A tryptophan, the only one in this binding site, sits on a helix beside proline-rich loops. It belongs to our target, a retrotransposon Copia-like N-terminal domain-containing protein from Aegilops tauschii subsp. strangulata.

Here is the target: MSSSGSSQIGLNHQVTEKLTRTNYVLWRVQITPQLRGAGVFGYADGSTPEPACSLPGKDKDGKDSTEPNPLHPIWVREDQQVLGYLLNNLSKEVLVQVTAITTTHALWTTLAAMFSSQSLN

And here is our starting binder, a nanobody of 122 residues: QVQLVESGGGSVQPGGSLRLSCVVSGYTISNAVPGWFRQVPGKGLEWVSGILGRNGYAYYADSVKGRFTISQDNAKNTVYLQMNSLKPEDTAMYYCAAQTGGSGSGGEYGYWGKGTQVTVSS

Co-folded model of the target and the binder:
């Protein structure tokens, strides 16, 4: 069976230890190259921002309208793949503290904030 | 400071071509979501095209699909709009814009250029 290929995010390697309260630096050192190697670190650091959900446009009659942004679902799909990868590399103790977070950038920022105040024992 | 500077506008006959450029400074487009918008005086703004800088996926309004091509040159931090088979209804002020960063549900185009005029008339 053959199929036409498409670009896929290559997030294949897990960390040696899931993120806990005590290993953030080691965890980040392992995660960051995975995200950069797959070309998706911009989702984590926010440099690939979420596009608008809708755009100004024109309807069939030429009148002003609001139209769906076709780039938005593409971005969401990729962001959710990266988010899922990050979530799978968190310990349960960390995961329960971030259950309401729905984007990669929000998660990345929250984890940094949680562990920078606990930094470097 | 973020700045977006459009150029390449001008007057052209129907069926002609123009290439717009948007040079960006203070902001890196390689991971961004730049786009092109246009506005006819007295009418509302219309999105023309956008590109997801990370992977190069490009999308177009139905009115320009097949005639316009958005692209970017990351080394020059520049976004382009190649406009072929121009029609009188393409006459407008064309603006380059980029999404502002941050988390949340849907961003705004917060960085804008001053625009470049495109006029298509016989």

We number each chain sequentially, without an antibody scheme. Every structure here is predicted, and every effect reflects a model's rating of the interface rather than a measurement.

At the start, the binder's three variable loops, the CDRs, all take part. CDR1 and CDR3 meet the loop around target Pro51, CDR2 lies along the helix carrying target Trp75, and the framework rests against target Pro56.

## Trial 1: Val33Lys

We begin in CDR1, where lysine replaces a valine resting against target Pro51. The variant ranks lower, and the model cannot place it reliably. A long, charged side chain probably makes a poor partner for the nonpolar proline ring.

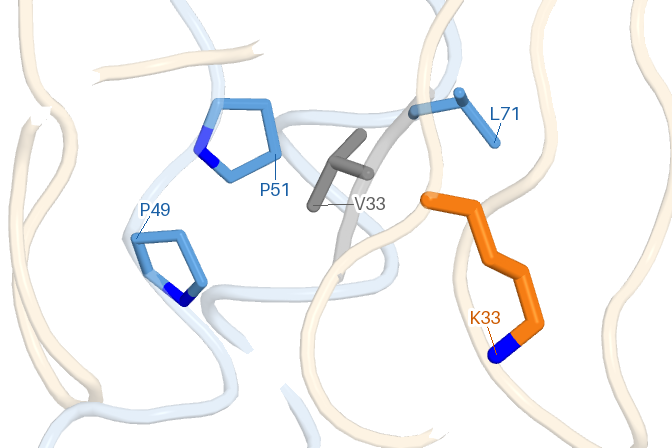
Val33Lys is overlaid on the earlier pose, with the old side chain gray, the new one orange, and target Pro49, Pro51 and Leu71 blue. The close-ups each come from a single predicted structure, whose polar contacts are dashed; some don't hold up in repeat predictions, and the text doesn't count them.

## Trial 2: Leu52Arg

Leu52 in CDR2, which grazes target Tyr43, Leu71, Ile74, Trp75 and Glu78, becomes arginine. We get a predicted loss, with no dependable binding arrangement. Despite the nearby glutamate, this patch is mostly hydrophobic and may resist burying a charge.

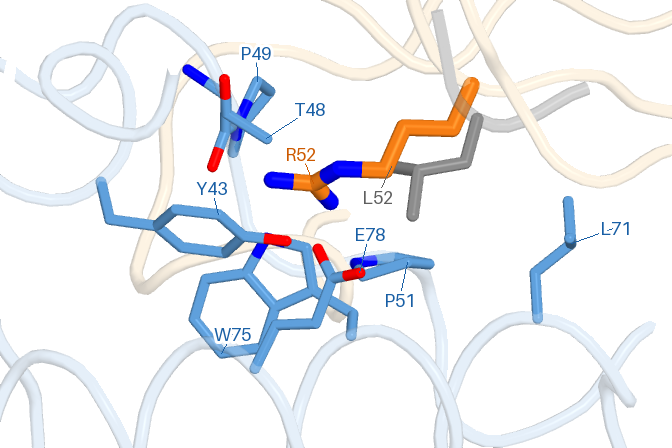
Leu52Arg is overlaid on the earlier pose near target Tyr43, Leu71, Trp75 and Glu78.

## Trial 3: Tyr59Met

Tyr59, also in CDR2, lies against target Pro70, Leu71 and Ile74. With methionine there, the modelled interface improves, giving us a new best design so far. Methionine keeps Pro70 and Leu71 and releases Ile74; its flexible chain may fit this surface better than a rigid ring.

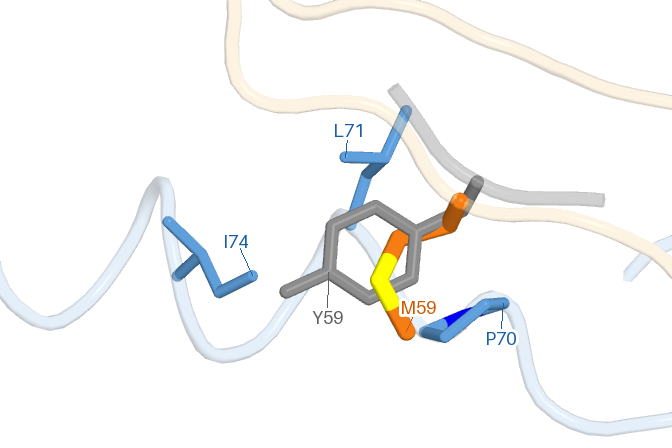
Tyr59Met appears beside target Pro70, Leu71 and Ile74.

## Trial 4: Arg54Glu

Now we reverse a charge in CDR2. Arg54 forms a salt bridge with target Glu78, hydrogen-bonds to the Ala38 backbone, and touches Gly39, Val40 and Tyr43. The glutamate variant ranks higher, and we carry it forward alongside Met59.

Glu54 itself makes no consistent contact, but the binder shifts. Its Val33 reaches target Pro49, and its Leu45 trades target Pro56 for Gly57 and a backbone hydrogen bond with Lys58. Binder Asn31 loses its hydrogen bond to target Thr48. The gain may come from this repositioning.

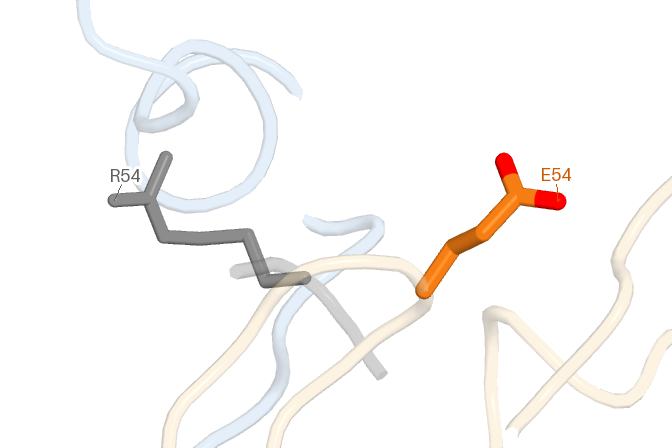
Arg54Glu is shown with the old binder overlaid on the new pose and no target residue close enough to draw.

## Trial 5: Met59Phe

Binder Met59, in contact with target Pro70 and Leu71, becomes phenylalanine. The predicted loss is large. The ring keeps both partners and adds Ile74, so the contacts alone don't explain it; a flat, rigid shape may be the difficulty.

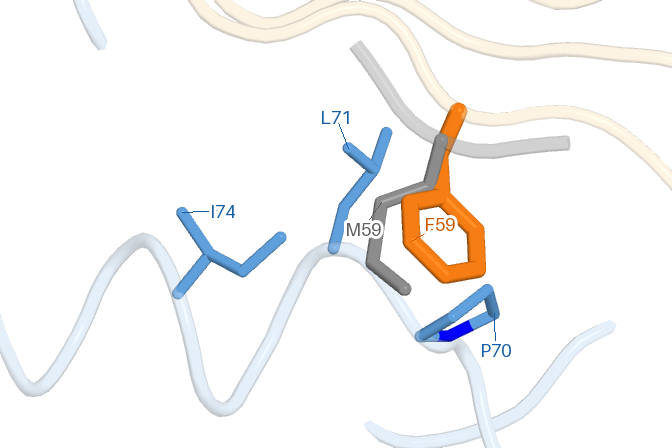
Met59Phe faces target Pro70, Leu71 and Ile74.

## Trial 6: Leu52Ile

In the best design so far, Leu52 nestles against target Pro51, Leu71 and Trp75. We substitute isoleucine, and the modelled interaction gets weaker. Those partners remain, and binder Tyr57 even gains a hydrogen bond to target Glu78. Perhaps branching nearer the backbone fits less comfortably.

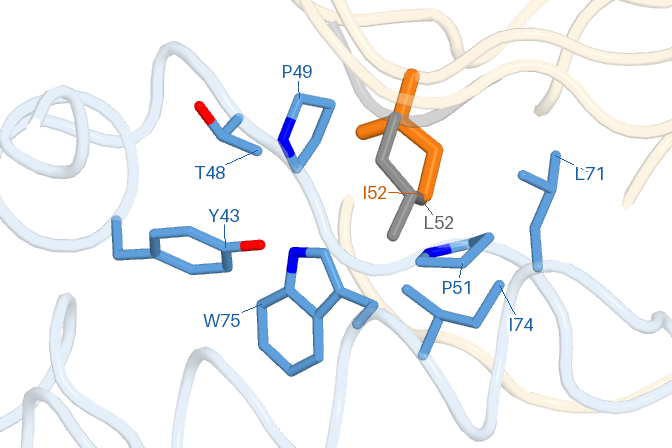
Leu52Ile sits among target residues including Pro51, Leu71 and Trp75.

## Trial 7: Met59Leu

Leucine replaces binder Met59 against target Pro70 and Leu71. The ranking is essentially unchanged, so methionine stays. Leucine adds target Ile74, while binder Leu45 loses its contact with target Gly57 and its hydrogen bond to Lys58. Either aliphatic side chain seems acceptable.

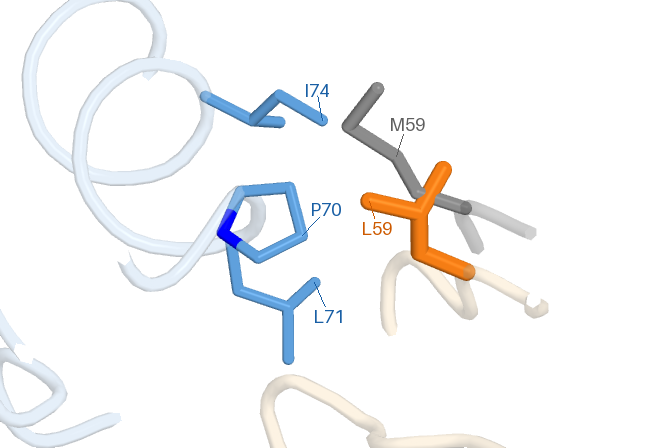
Met59Leu is drawn with target Pro70, Leu71 and Ile74.

## Trial 8: Met59Tyr

What if binder Met59, on target Pro70 and Leu71, reverts to tyrosine now that Glu54 is present? The design ranks worse. Tyrosine holds both partners, but the binder moves, its Leu45 slipping from target Gly57 and Lys58 back to Pro56. Again, an aromatic ring seems unwelcome here.

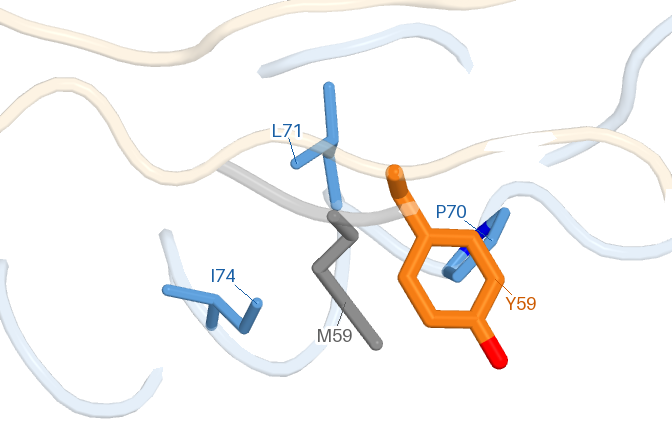
Met59Tyr lies near target Pro70, Leu71 and Ile74.

## Trial 9: Gly50Ala

Gly50 in CDR2 only brushes target Leu71, and alanine adds a methyl group. The modelled interface deteriorates sharply, leaving no reliable placement. That faint original contact doesn't explain so large an effect.

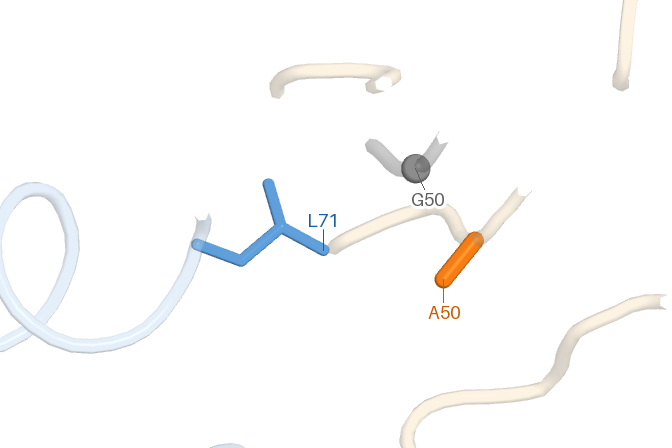
Gly50Ala appears beside target Leu71.

## Trial 10: Leu52Asp

Aspartate replaces binder Leu52 amid target Pro51, Leu71 and Trp75. This variant ranks far lower, and its position on the target becomes uncertain. The likely cost is putting a water-loving carboxylate against a hydrophobic patch.

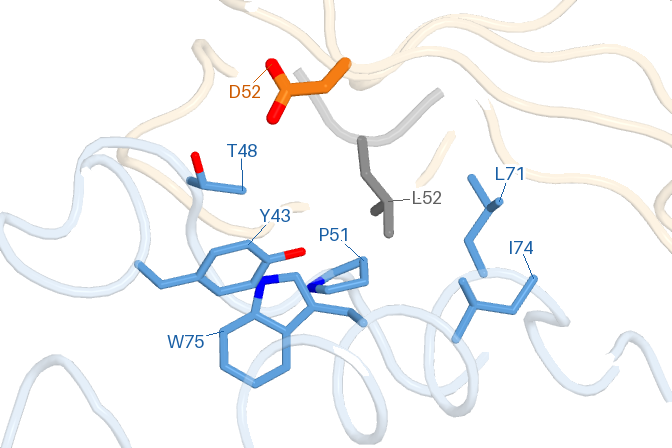
Leu52Asp is shown with target neighbours including Pro51, Leu71 and Trp75.

## Trial 11: Gln99Leu

Over in CDR3, Gln99 hydrogen-bonds to the backbone of target Glu50 and Ala52 and leans on Pro51 and Ala52. Substituting leucine brings a large predicted loss, with no trustworthy arrangement. Leucine is similar in size but lacks the amide, suggesting that those hydrogen bonds matter.

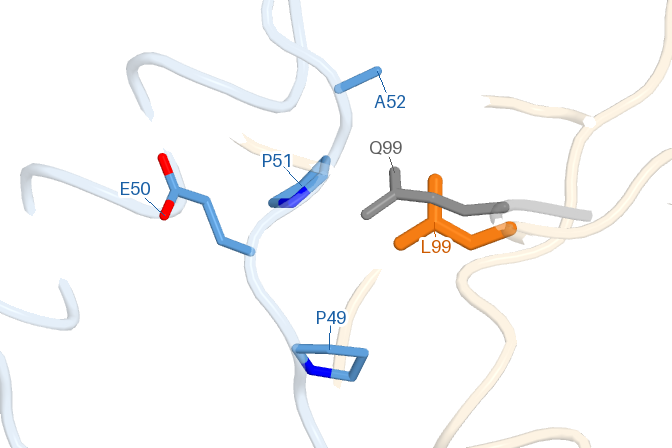
Gln99Leu faces target Pro49, Glu50, Pro51 and Ala52.

## Trial 12: Asn31Ile

Asn31 in CDR1, now just skimming target Pro49, becomes isoleucine. The design ranks about level, and we keep asparagine. Isoleucine meets target Ser47, while CDR2 gains contacts around target Gly39 and CDR3 loses some at Ala52 and Leu55. These changes may offset each other.

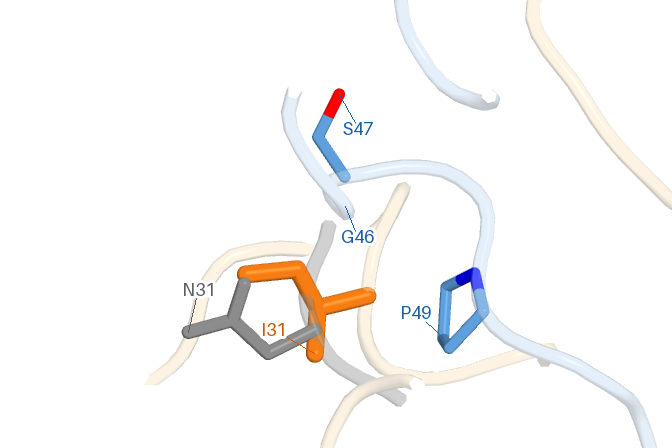
Asn31Ile lies near target Gly46, Ser47 and Pro49.

## Trial 13: Gly104Leu

Gly104 in CDR3 makes backbone-to-backbone hydrogen bonds with target Pro51 and Cys53. With leucine in its place, the modelled interaction gets weaker. The bonds disappear, leaving a glancing contact with target Glu50. Glycine probably allows a loop shape that leucine disfavors.

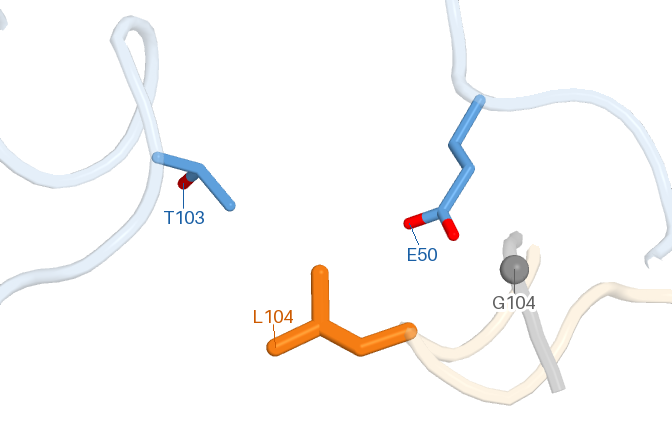
Gly104Leu appears with target Glu50 and Thr103, the old binder overlaid on the new pose.

## Trial 14: Val33Gln

Binder Val33, now against target Pro49 and Pro51, becomes glutamine. The result is a predicted loss. Glutamine keeps both prolines and hydrogen-bonds to the Pro49 backbone, but binder Leu52 loses target Pro51, and binder Gln99 loses its bond to target Glu50. A longer, polar residue may unsettle its neighbours.

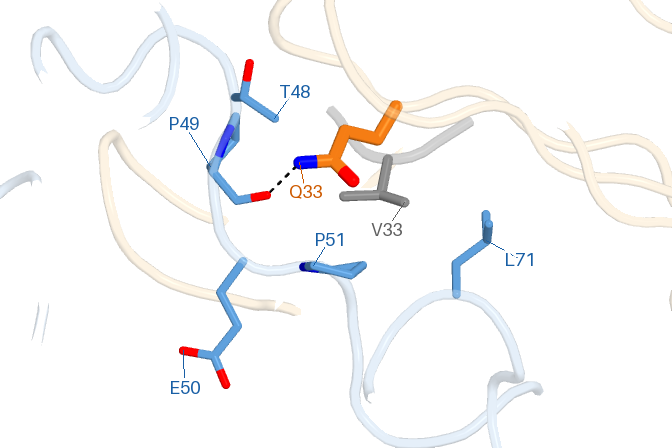
Val33Gln is drawn with target residues including Pro49, Glu50 and Pro51.

## Trial 15: Gly50Ser

Serine brings a small polar side chain to binder Gly50, at the fringe of target Leu71. The design ranks far worse, and the model finds no convincing placement. An unpartnered hydroxyl could contribute, though that would not explain alanine's similar result.

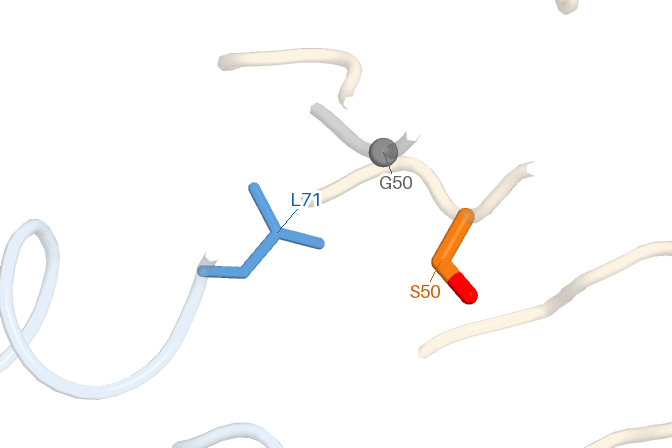
Gly50Ser sits near target Leu71.

## Trial 16: Ser103Arg

Ser103 in CDR3 touches target Glu50. Changing it to arginine gives no clear predicted gain or loss, so serine stays. Arginine instead meets target Gly46 and hydrogen-bonds to its backbone, apparently an even trade.

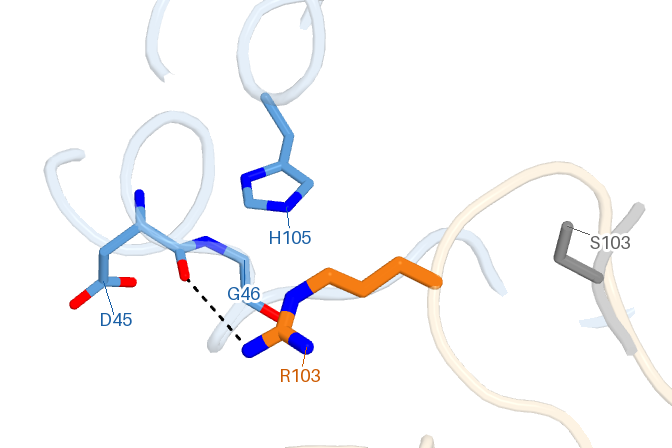
Ser103Arg appears with target Asp45, Gly46 and His105, the old binder overlaid on the new pose.

## Trial 17: Gly50Val

Valine puts a branched side chain at binder Gly50, which lightly contacts target Leu71. The modelled interface improves, and we keep the substitution. Valine rests against both Leu55 and Leu71 of the target, while binder Trp47 and Tyr57 gain hydrogen bonds to target Glu67 and Glu78, respectively. Perhaps giving up glycine carries a cost that valine repays by bridging the leucines, whereas alanine and serine fall short.

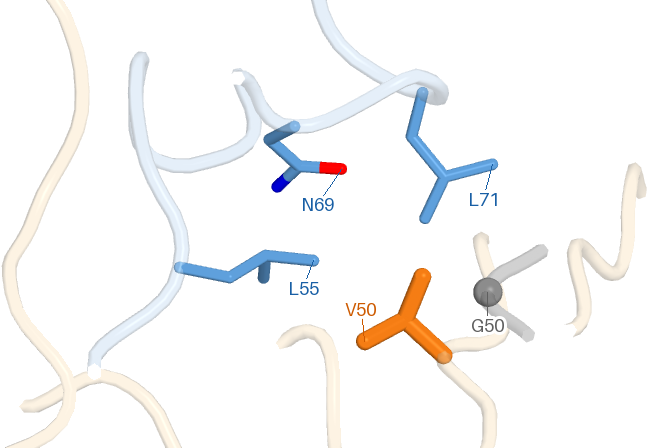
Gly50Val is shown with target Leu55, Asn69 and Leu71.

## What this target wants

Our best design overall combines Gly50Val, Arg54Glu and Tyr59Met. It ranks far higher than the start, and its interface is predicted with moderate confidence.

Here is its sequence: QVQLVESGGGSVQPGGSLRLSCVVSGYTISNAVPGWFRQVPGKGLEWVSVILGENGYAMYADSVKGRFTISQDNAKNTVYLQMNSLKPEDTAMYYCAAQTGGSGSGGEYGYWGKGTQVTVSS

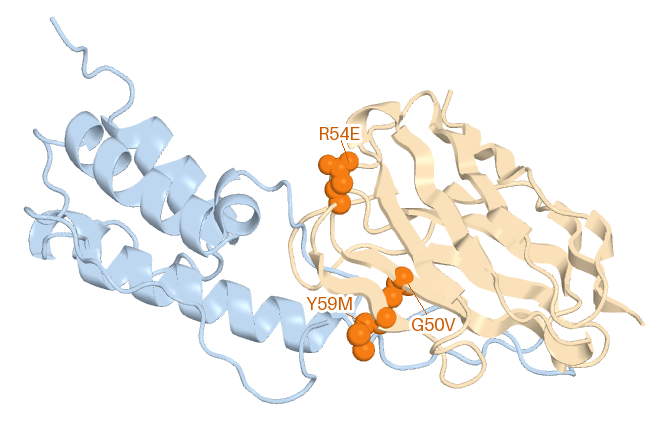
The whole final complex shows the target in pale blue, the binder in pale orange, and the substituted side chains as orange spheres.

The predictions favor aliphatic binder side chains around target Leu71: valine at 50, leucine at 52, where it also meets target Trp75, and methionine or leucine at 59. Along the target's Pro49 to Cys53 loop, they favor a compact valine at binder position 33, a hydrogen-bonding glutamine at 99 and glycine at 104. At 54, glutamate outranks arginine without a steady contact of its own. The binder's Phe37, Leu45, Trp47, Tyr109 and Trp112 cover target Leu55 to Lys58, and its Tyr57 meets the helix, though none of these is varied here.

The predictions argue against charge or isoleucine at binder position 52, aromatic rings at 59, long polar side chains at 33, leucine at 99 or 104, and alanine or serine at 50. On this surface they seem to reward a well-fitting shape more than simply added contacts.